# Side-chain substitutions in an antibody Fv against ribonuclease 3

The target is the DRBM domain of ribonuclease 3 from Symbiobacterium thermophilum.

Target sequence: DYKTQLQEQLQRQGAAAPQYRLLVEEGPAHLRRFQVGVYFEGRLLGTGWGRNKKEAEQEAARQALMPEHH

Starting Fv: VH: QVQLVQSGAEVKKPGASVKVSCKASGYNFTYLDIHWVRQAPGQGLEWMGRIPPLDGETKYAPRLQDRVTMTRDTSTSTVYMELSSLRSEDTAVYYCARDGYDGGKSTFDLAYWGQGTTVTVSS VL: DVVMTQSPLSLPVTLGQPASISCKSSQSLVPIIGNIFLNWFQQRPGQSPRRLIYKVSTRASGVPDRFSGSGSGTDFTLKISRVEAEDVGVYYCMQSYTSLLTFGQGTRLEIK

In silico complex, binder last:
């Protein structure tokens, strides 16, 4: 569970919980998709798409945990 | 092609208010906060606050929070900064700035700046 | 608030010589998910500020490689390996580690 992993990592740094915000909701009902951003003290840590808000939140958390340089 | 274009210069009297606009283009307006930074003549940079375009939940510098209001209009991709009860020490260039965006993440670093708006407060 | 203190405030430099600017924060800037949010800006005469360096050491696009940043904890440094005439201006550090962004006082770089 990426949301749980992200929260645990931020708490080790003595910080408040991350906040998830819906950025985009688009598409016809049968192809509806959601983009969510995960924020920590106003800082956008990652974004993610999903077919519902929960899926998008997990993807945003996963992206936040990824290294920035591949 | 990220651009931040600000409204023109303003001359105001003490006690008045000023509202400066910043029109954003070249990116998805709702993704990233717009910050306001001012610079009095011959002085350094002072961060005034930020507004997330999505929900408008502003954060203001404590010294200005009782006089500054930031708003946005998502239909025109524009943010506004209003400063009330103007004093001569509010004479400054006012900049809007946007954070950088890399790989789906903000770099939270004021990567893009508007051209500045000169506000002069004189009696 | 996190106070950012730059030194020197005035930096006259001979063309072609190195320059170094110190920035100290009143509290340690601890990594957040592997990143330290300390940034550097250049403001040329009559222009808007421009981002030079972010995350301590990452050069912004279009910034020459003679600019470099380093540091950790409370101590950060911007270096210019060989100063050119176009480098004249004021340099600011800024922390974005907290939700209340703060700048250093600025360092005015001038050519002797």

Nothing here is measured in a laboratory: the structures are computed, and each effect is judged from the predicted interface.

## The light chain's helix contacts and CDR-H3

The first candidate is H:F108M + L:I33L (H: and L: mark the heavy and light chains, target residues have no prefix, and each chain is numbered sequentially). H:F108 lies against G42 and R43, and L:I33 against the helical residues Q9 and L10. The pair is predicted to be tolerated, with no real change in rank, and is not kept. Methionine covers the same residues as phenylalanine, and leucine additionally reaches L6 and L45, but the wider contact brings no net benefit here.

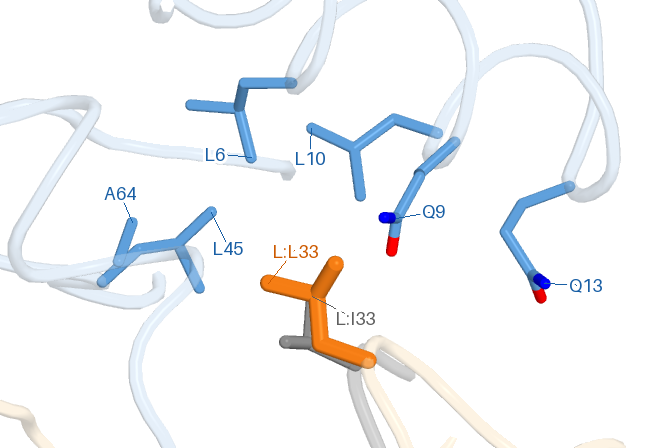
L:I33L near L6, Q9, L10 and L45, with the old side chain gray, the new one orange and target residues blue. Only one of the repeated predictions is pictured each time, with dashes for its possible hydrogen bonds; a bond that most other predictions lack is treated as absent in the text.

H:G104N + H:L110I alters two CDR-H3 residues. H:G104 grazes L44, G46, T47 and Q63, while H:L110 has no consistent partner. The candidate ranks far worse and cannot be placed reliably on the target. The loop may need glycine's small size or flexibility, although H:L110I could also be responsible.

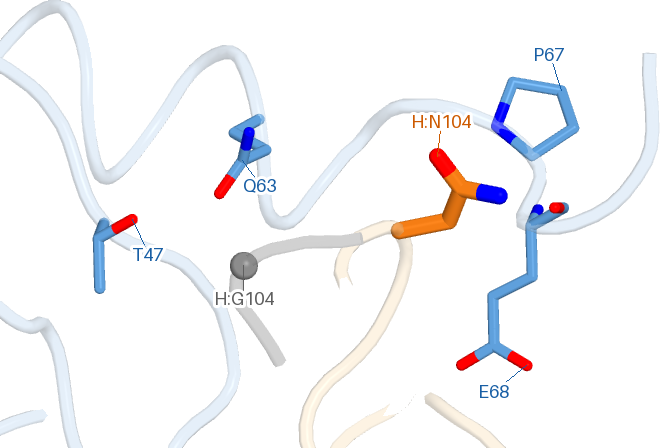
H:G104N laid onto the earlier design's pose, near T47, Q63, P67 and E68.

Next comes H:Y31D + H:K105Q + L:K55R. H:Y31 touches V24 and hydrogen-bonds to Q35 and, through its backbone, Y39. H:K105 lies along L45 and Q63, bonding to the Q63 backbone, and L:K55 forms a salt bridge with E68. The result is a large predicted loss. With three contacting residues replaced and no dependable model of the complex, the cause stays open.

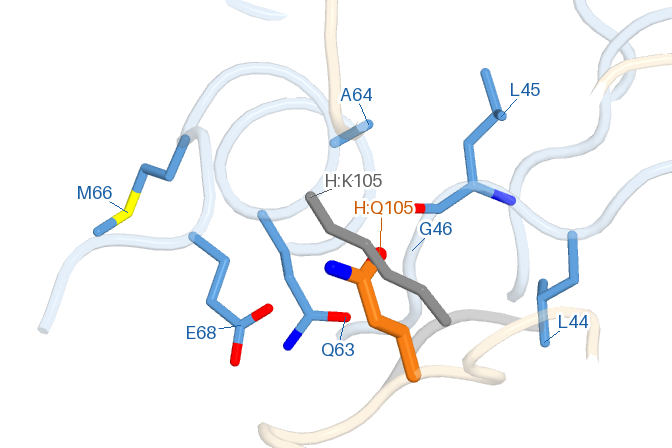
H:K105Q beside L45, Q63 and M66.

## CDR-H1, CDR-H2 and the target's strands

Still on the starting design, H:P52L + L:I33L replaces a CDR-H2 proline that only brushes R21 and the CDR-L1 isoleucine on Q9 and L10. It ranks far better and becomes the best design so far. H:L52 packs against R21 and Y39, and L:L33 again adds L6 and L45. Nearby, H:E57 gains a salt bridge with R21, and H:R50 bonds to the E41 backbone. Since L:I33L gives no gain alongside H:F108M, a fuller nonpolar fit at H:52 is the likelier explanation, though neither substitution is tested alone.

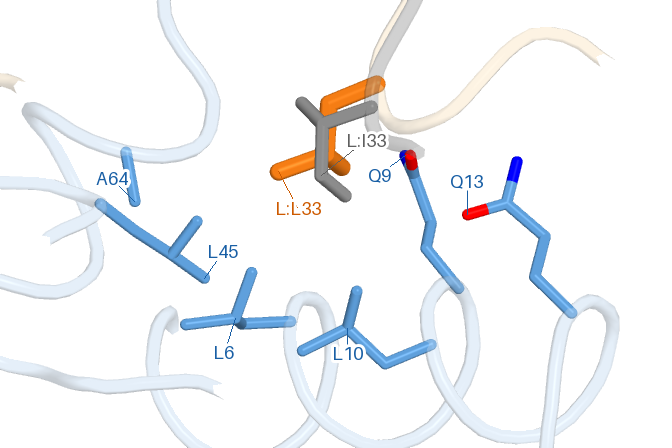
L:I33L among L6, Q9, L10, Q13, L45 and A64.

In H:Y31I + H:D33F + L:F37Y, the original tyrosine now rests on L23 while bonding to Q35 and Y39. H:D33 scarcely reaches G42, and L:F37 has no stable contact in this background. The combination is predicted to be advantageous, and all three substitutions are carried forward. H:I31 gives up Q35 but keeps L23 and the backbone bond to Y39. H:F33 covers Y39 and G42, and L:Y37 meets R43. An aromatic ring plausibly suits the uncharged Y39 and G42 surface better than a carboxylate does, but the credit cannot be divided.

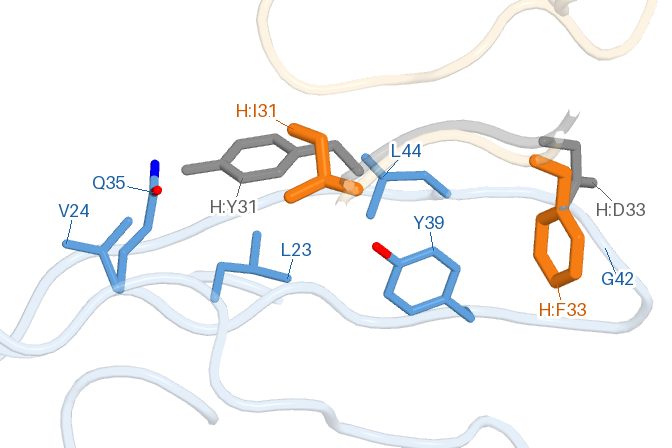
H:Y31I + H:D33F with L23, Q35, Y39 and G42.

## Around the L44 strand

H:Y101L + L:S99G exchanges a tyrosine that sits on L44 and a CDR-L3 serine that touches E41. The rank is essentially unchanged, and neither substitution is kept. Both new residues make only glancing contact, which suggests that the original packing contributes little.

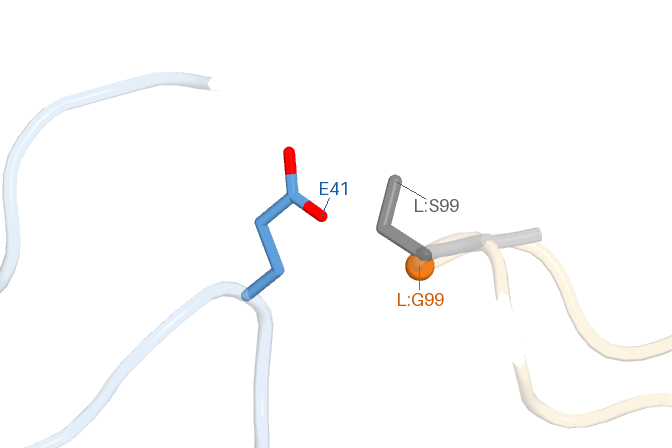
L:S99G next to E41.

H:Y101V + H:D102P + H:S106T lies entirely within CDR-H3. H:Y101 touches L44, and H:D102 has no regular partner. H:S106 packs against L44 and hydrogen-bonds to its backbone through both main chain and hydroxyl. This candidate is predicted to be severely damaging. Threonine preserves the serine's interactions, but valine leaves L44 and L:Y37 loses R43. Because reduced packing at H:101 is tolerated with leucine, strain from a proline and two β-branched residues may matter more.

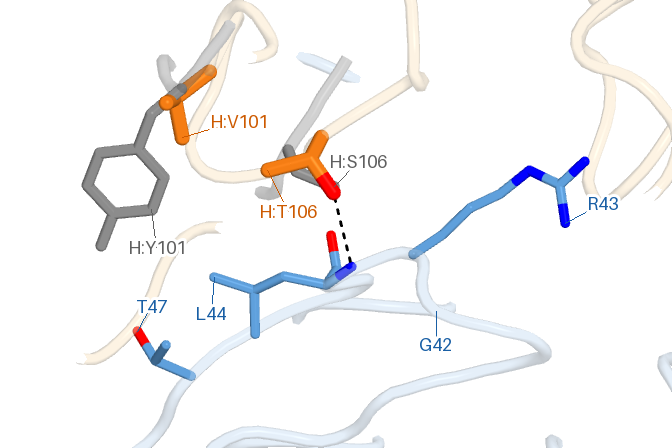
H:S106T + H:Y101V near G42, R43, L44 and T47.

H:K105E + H:S106D + L:L33I changes the lysine contacting L45, Q63 and now M66, the serine paired with L44, and the leucine among L6, Q9, L10 and L45. A large predicted loss follows, with no trustworthy pose. Carboxylates cannot donate hydrogen bonds to backbone carbonyls as lysine and serine can, which is one possible cause.

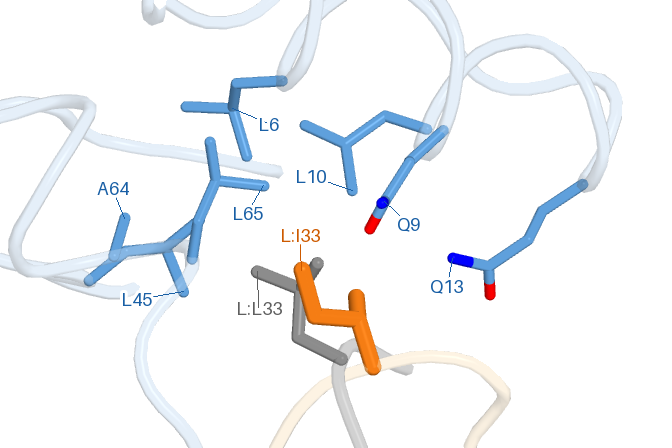
L:L33I with L6, Q9, L10 and L45.

The residues replaced in H:L54F + H:S106I + L:I32H contact R21, L44 and Q13, respectively. This variant ranks far below the best design so far, and its placement is uncertain. Isoleucine removes the hydroxyl and may crowd the backbone pairing with L44, though the other substitutions cannot be excluded.

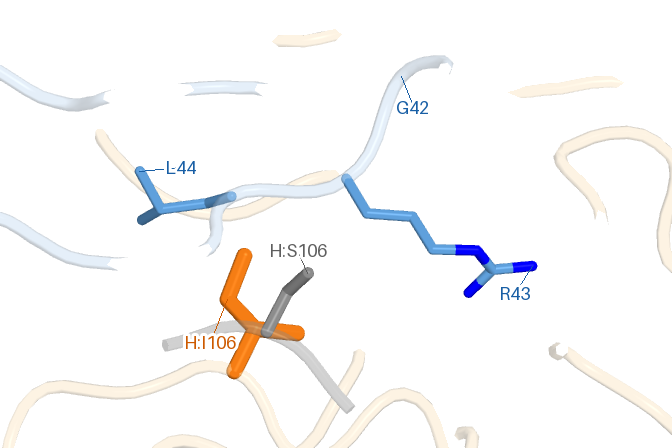
H:S106I beside G42, R43 and L44.

H:L54F + H:G104R + L:L33F alters the leucine on R21, a glycine now paired backbone to backbone with T47, and the leucine between the target's helix and L45. The predicted loss is large. H:F54 spreads over R21, L22 and L23, and L:F33 keeps the leucine's partners. H:R104 reaches Q63, M66 and P67, but the T47 bond disappears, as do the H:G103 bond and H:K105 packing with Q63. The new side-chain contacts may be a poor exchange for those backbone bonds.

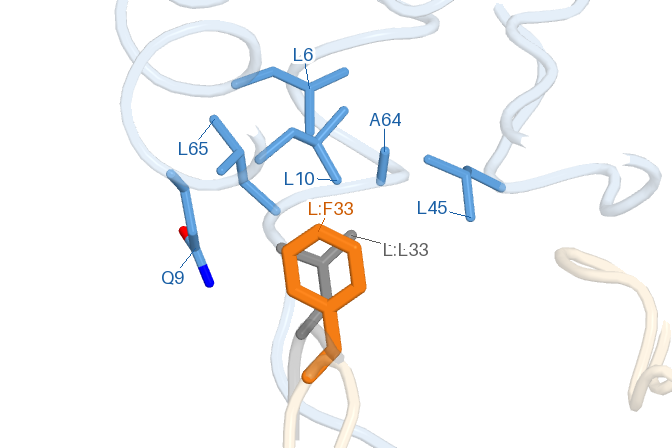
L:L33F among L6, Q9, L10, L45, A64 and L65.

With H:Y101R + H:S106M + L:P31M, two neighbors of L44 change along with a proline that skims Q13. The set is predicted to be highly damaging and yields no reliable complex. Methionine may be too long for the serine's site, and removing proline could reshape CDR-L1.

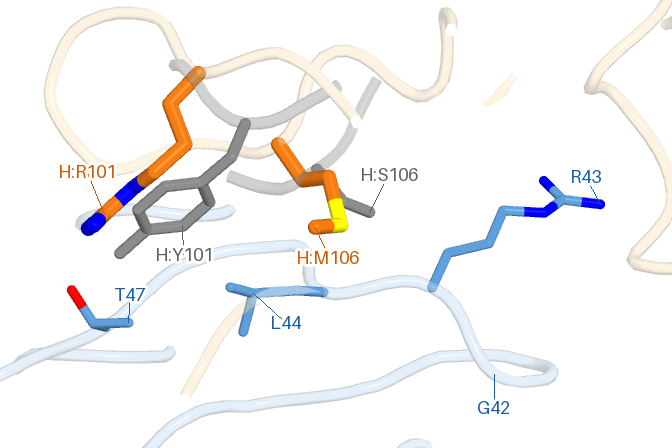
H:S106M + H:Y101R near R43, L44 and T47.

H:L32Y + H:S106I involves a CDR-H1 leucine at the fringe of L44 and the serine bonded to that residue. It ranks far worse, without a credible binding geometry. H:S106I now accompanies a large loss in two different combinations, which casts suspicion on it without isolating it.

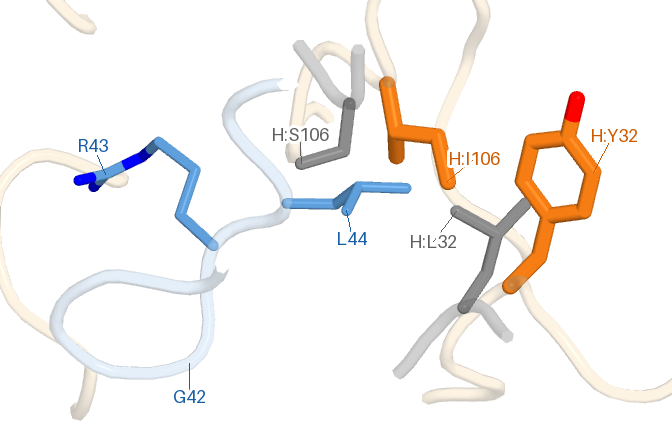
H:S106I + H:L32Y with G42, R43 and L44.

## The E68 loop and the surface around R43

H:D102H + L:N35K changes two residues that lack persistent target contacts in the best design so far. The outcome is a predicted gain, and both substitutions are kept. L:K35 now lies against E68, while H:H102 still has no steady partner. No new salt bridge appears, but removing an acid and adding a base may make the Fv more complementary to this glutamate.

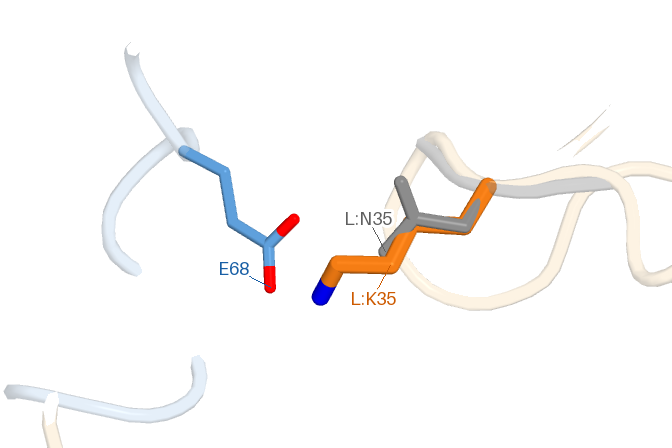
L:N35K next to E68.

In H:G103N + H:S106F, both original residues hydrogen-bond through their backbones, the glycine to Q63 and the serine to L44. The candidate ranks much worse, and the prediction does not settle on a pose. Larger side chains could prevent the close approach these bonds require.

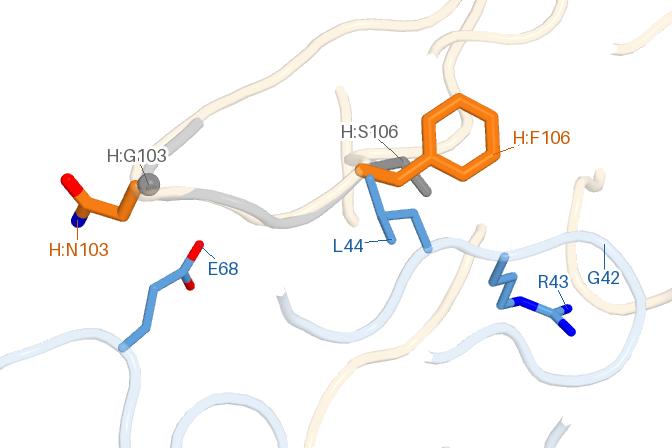
H:S106F + H:G103N with G42, R43, L44 and E68.

H:F108E + L:K55Q replaces the ring on G42 and R43 and the CDR-L2 lysine paired with E68. It ranks worse. H:E108 forms a salt bridge with R43, but both it and H:R50 lose G42, and L:Q55 does not engage E68. The new ion pair apparently fails to repay the lost ion pair and packing.

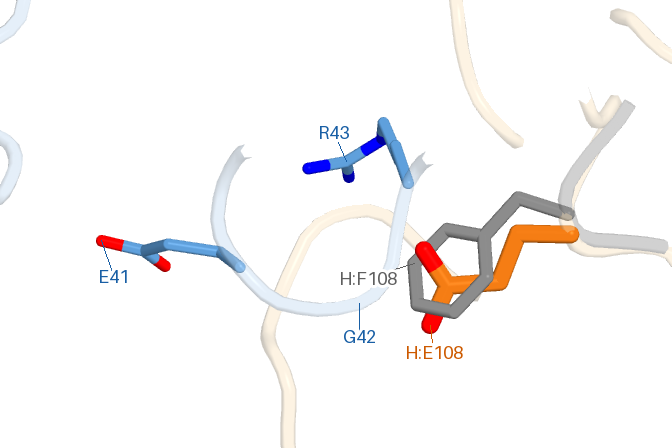
H:F108E beside E41, G42 and R43.

H:L32W + H:S106R exchanges the leucine that just reaches L44 and the serine paired with that residue's backbone. The candidate shows a large predicted loss, and its position on the target is too uncertain for new contacts to be read. Both replacements are much larger than the originals, so crowding near L44 is a plausible cause.

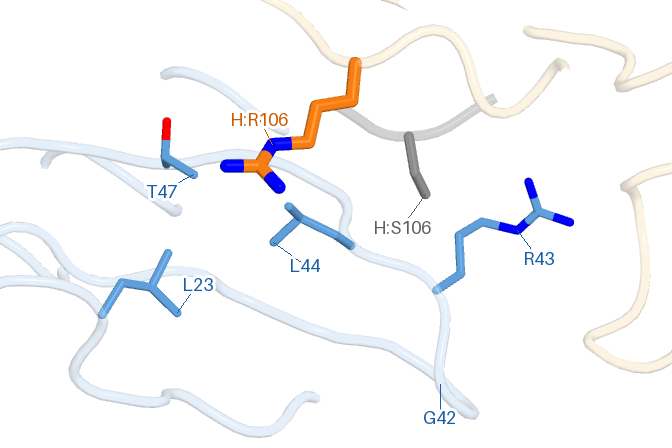
H:S106R near L23, G42, R43, L44 and T47.

H:S106T + L:Y37L acts on the serine at L44 and the tyrosine on R43. The pair is predicted to be strongly damaging. Both replacements retain the original interactions, so the contacts do not explain this result.

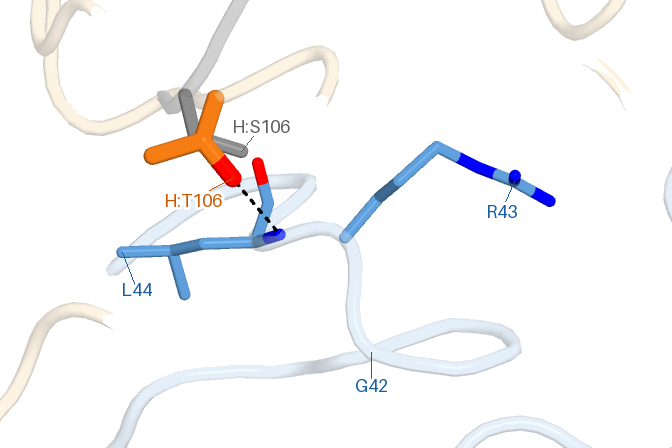
H:S106T beside G42, R43 and L44.

H:S106G + L:Y37N + L:Y97H changes the same serine and tyrosine, along with a CDR-L3 tyrosine whose backbone bonds to R43. It ranks far worse. Glycine keeps the main-chain pairing with L44 but gives up the hydroxyl bond and the packing. L:H97 preserves its bond to R43, whereas L:N37 hardly reaches that arginine. Elsewhere, H:F108 shifts from G42 toward L44 and L45, and L:L33 loses L6 and Q9. The smaller side chains may leave the interface more loosely seated, though no one substitution can be blamed.

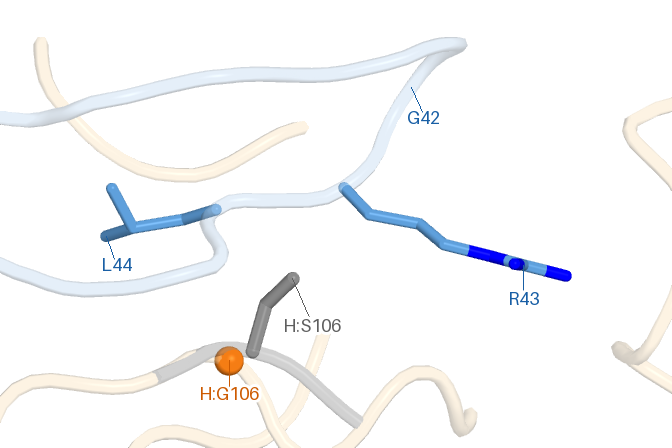
H:S106G with G42, R43 and L44.

## The whole interface

The best design overall is the one reached with H:D102H + L:N35K. Relative to the start it carries H:Y31I + H:D33F + H:P52L + H:D102H + L:I33L + L:N35K + L:F37Y. It ranks far better than the starting Fv, and its interface is predicted with confidence.

Final Fv: VH: QVQLVQSGAEVKKPGASVKVSCKASGYNFTILFIHWVRQAPGQGLEWMGRILPLDGETKYAPRLQDRVTMTRDTSTSTVYMELSSLRSEDTAVYYCARDGYHGGKSTFDLAYWGQGTTVTVSS VL: DVVMTQSPLSLPVTLGQPASISCKSSQSLVPILGKIYLNWFQQRPGQSPRRLIYKVSTRASGVPDRFSGSGSGTDFTLKISRVEAEDVGVYYCMQSYTSLLTFGQGTRLEIK

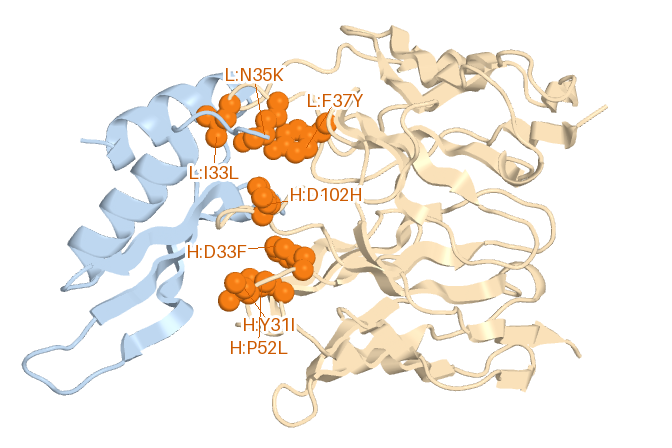
The whole final complex, with the target pale blue, the binder pale orange and the side chains that differ from the start as orange spheres.

The predictions favor a CDR-H3 that brings its backbone close to the target, with H:G103 bonding to Q63, H:G104 to T47 and H:S106 to L44. Within this stretch, H:K105 lays its long side chain along L45 and Q63 and donates hydrogen bonds to the backbone of Q63 and M66. Every candidate that alters these four residues ranks far worse, even when the serine becomes threonine or glycine. Each carries other substitutions too, so the evidence is cumulative rather than direct.

Around this core, the favored side chains are mostly nonpolar or aromatic: leucine at H:52 against R21 and Y39, phenylalanine at H:33 over Y39 and G42, isoleucine at H:31 on L23, and leucine at L:33 among L6, Q9, L10 and L45. R43 is covered by tyrosine at L:37 and phenylalanine at H:108, where methionine also appears tolerated. Complementary charges complete the modelled interface, with the acids H:D55 and H:E57 facing R21 and the lysines L:K35 and L:K55 facing E68.

The predictions disfavor larger residues in place of the two CDR-H3 glycines, departures from lysine and serine at H:105 and H:106, smaller side chains at L:37, and trading the G42 packing and E68 salt bridge for an ion pair with R43.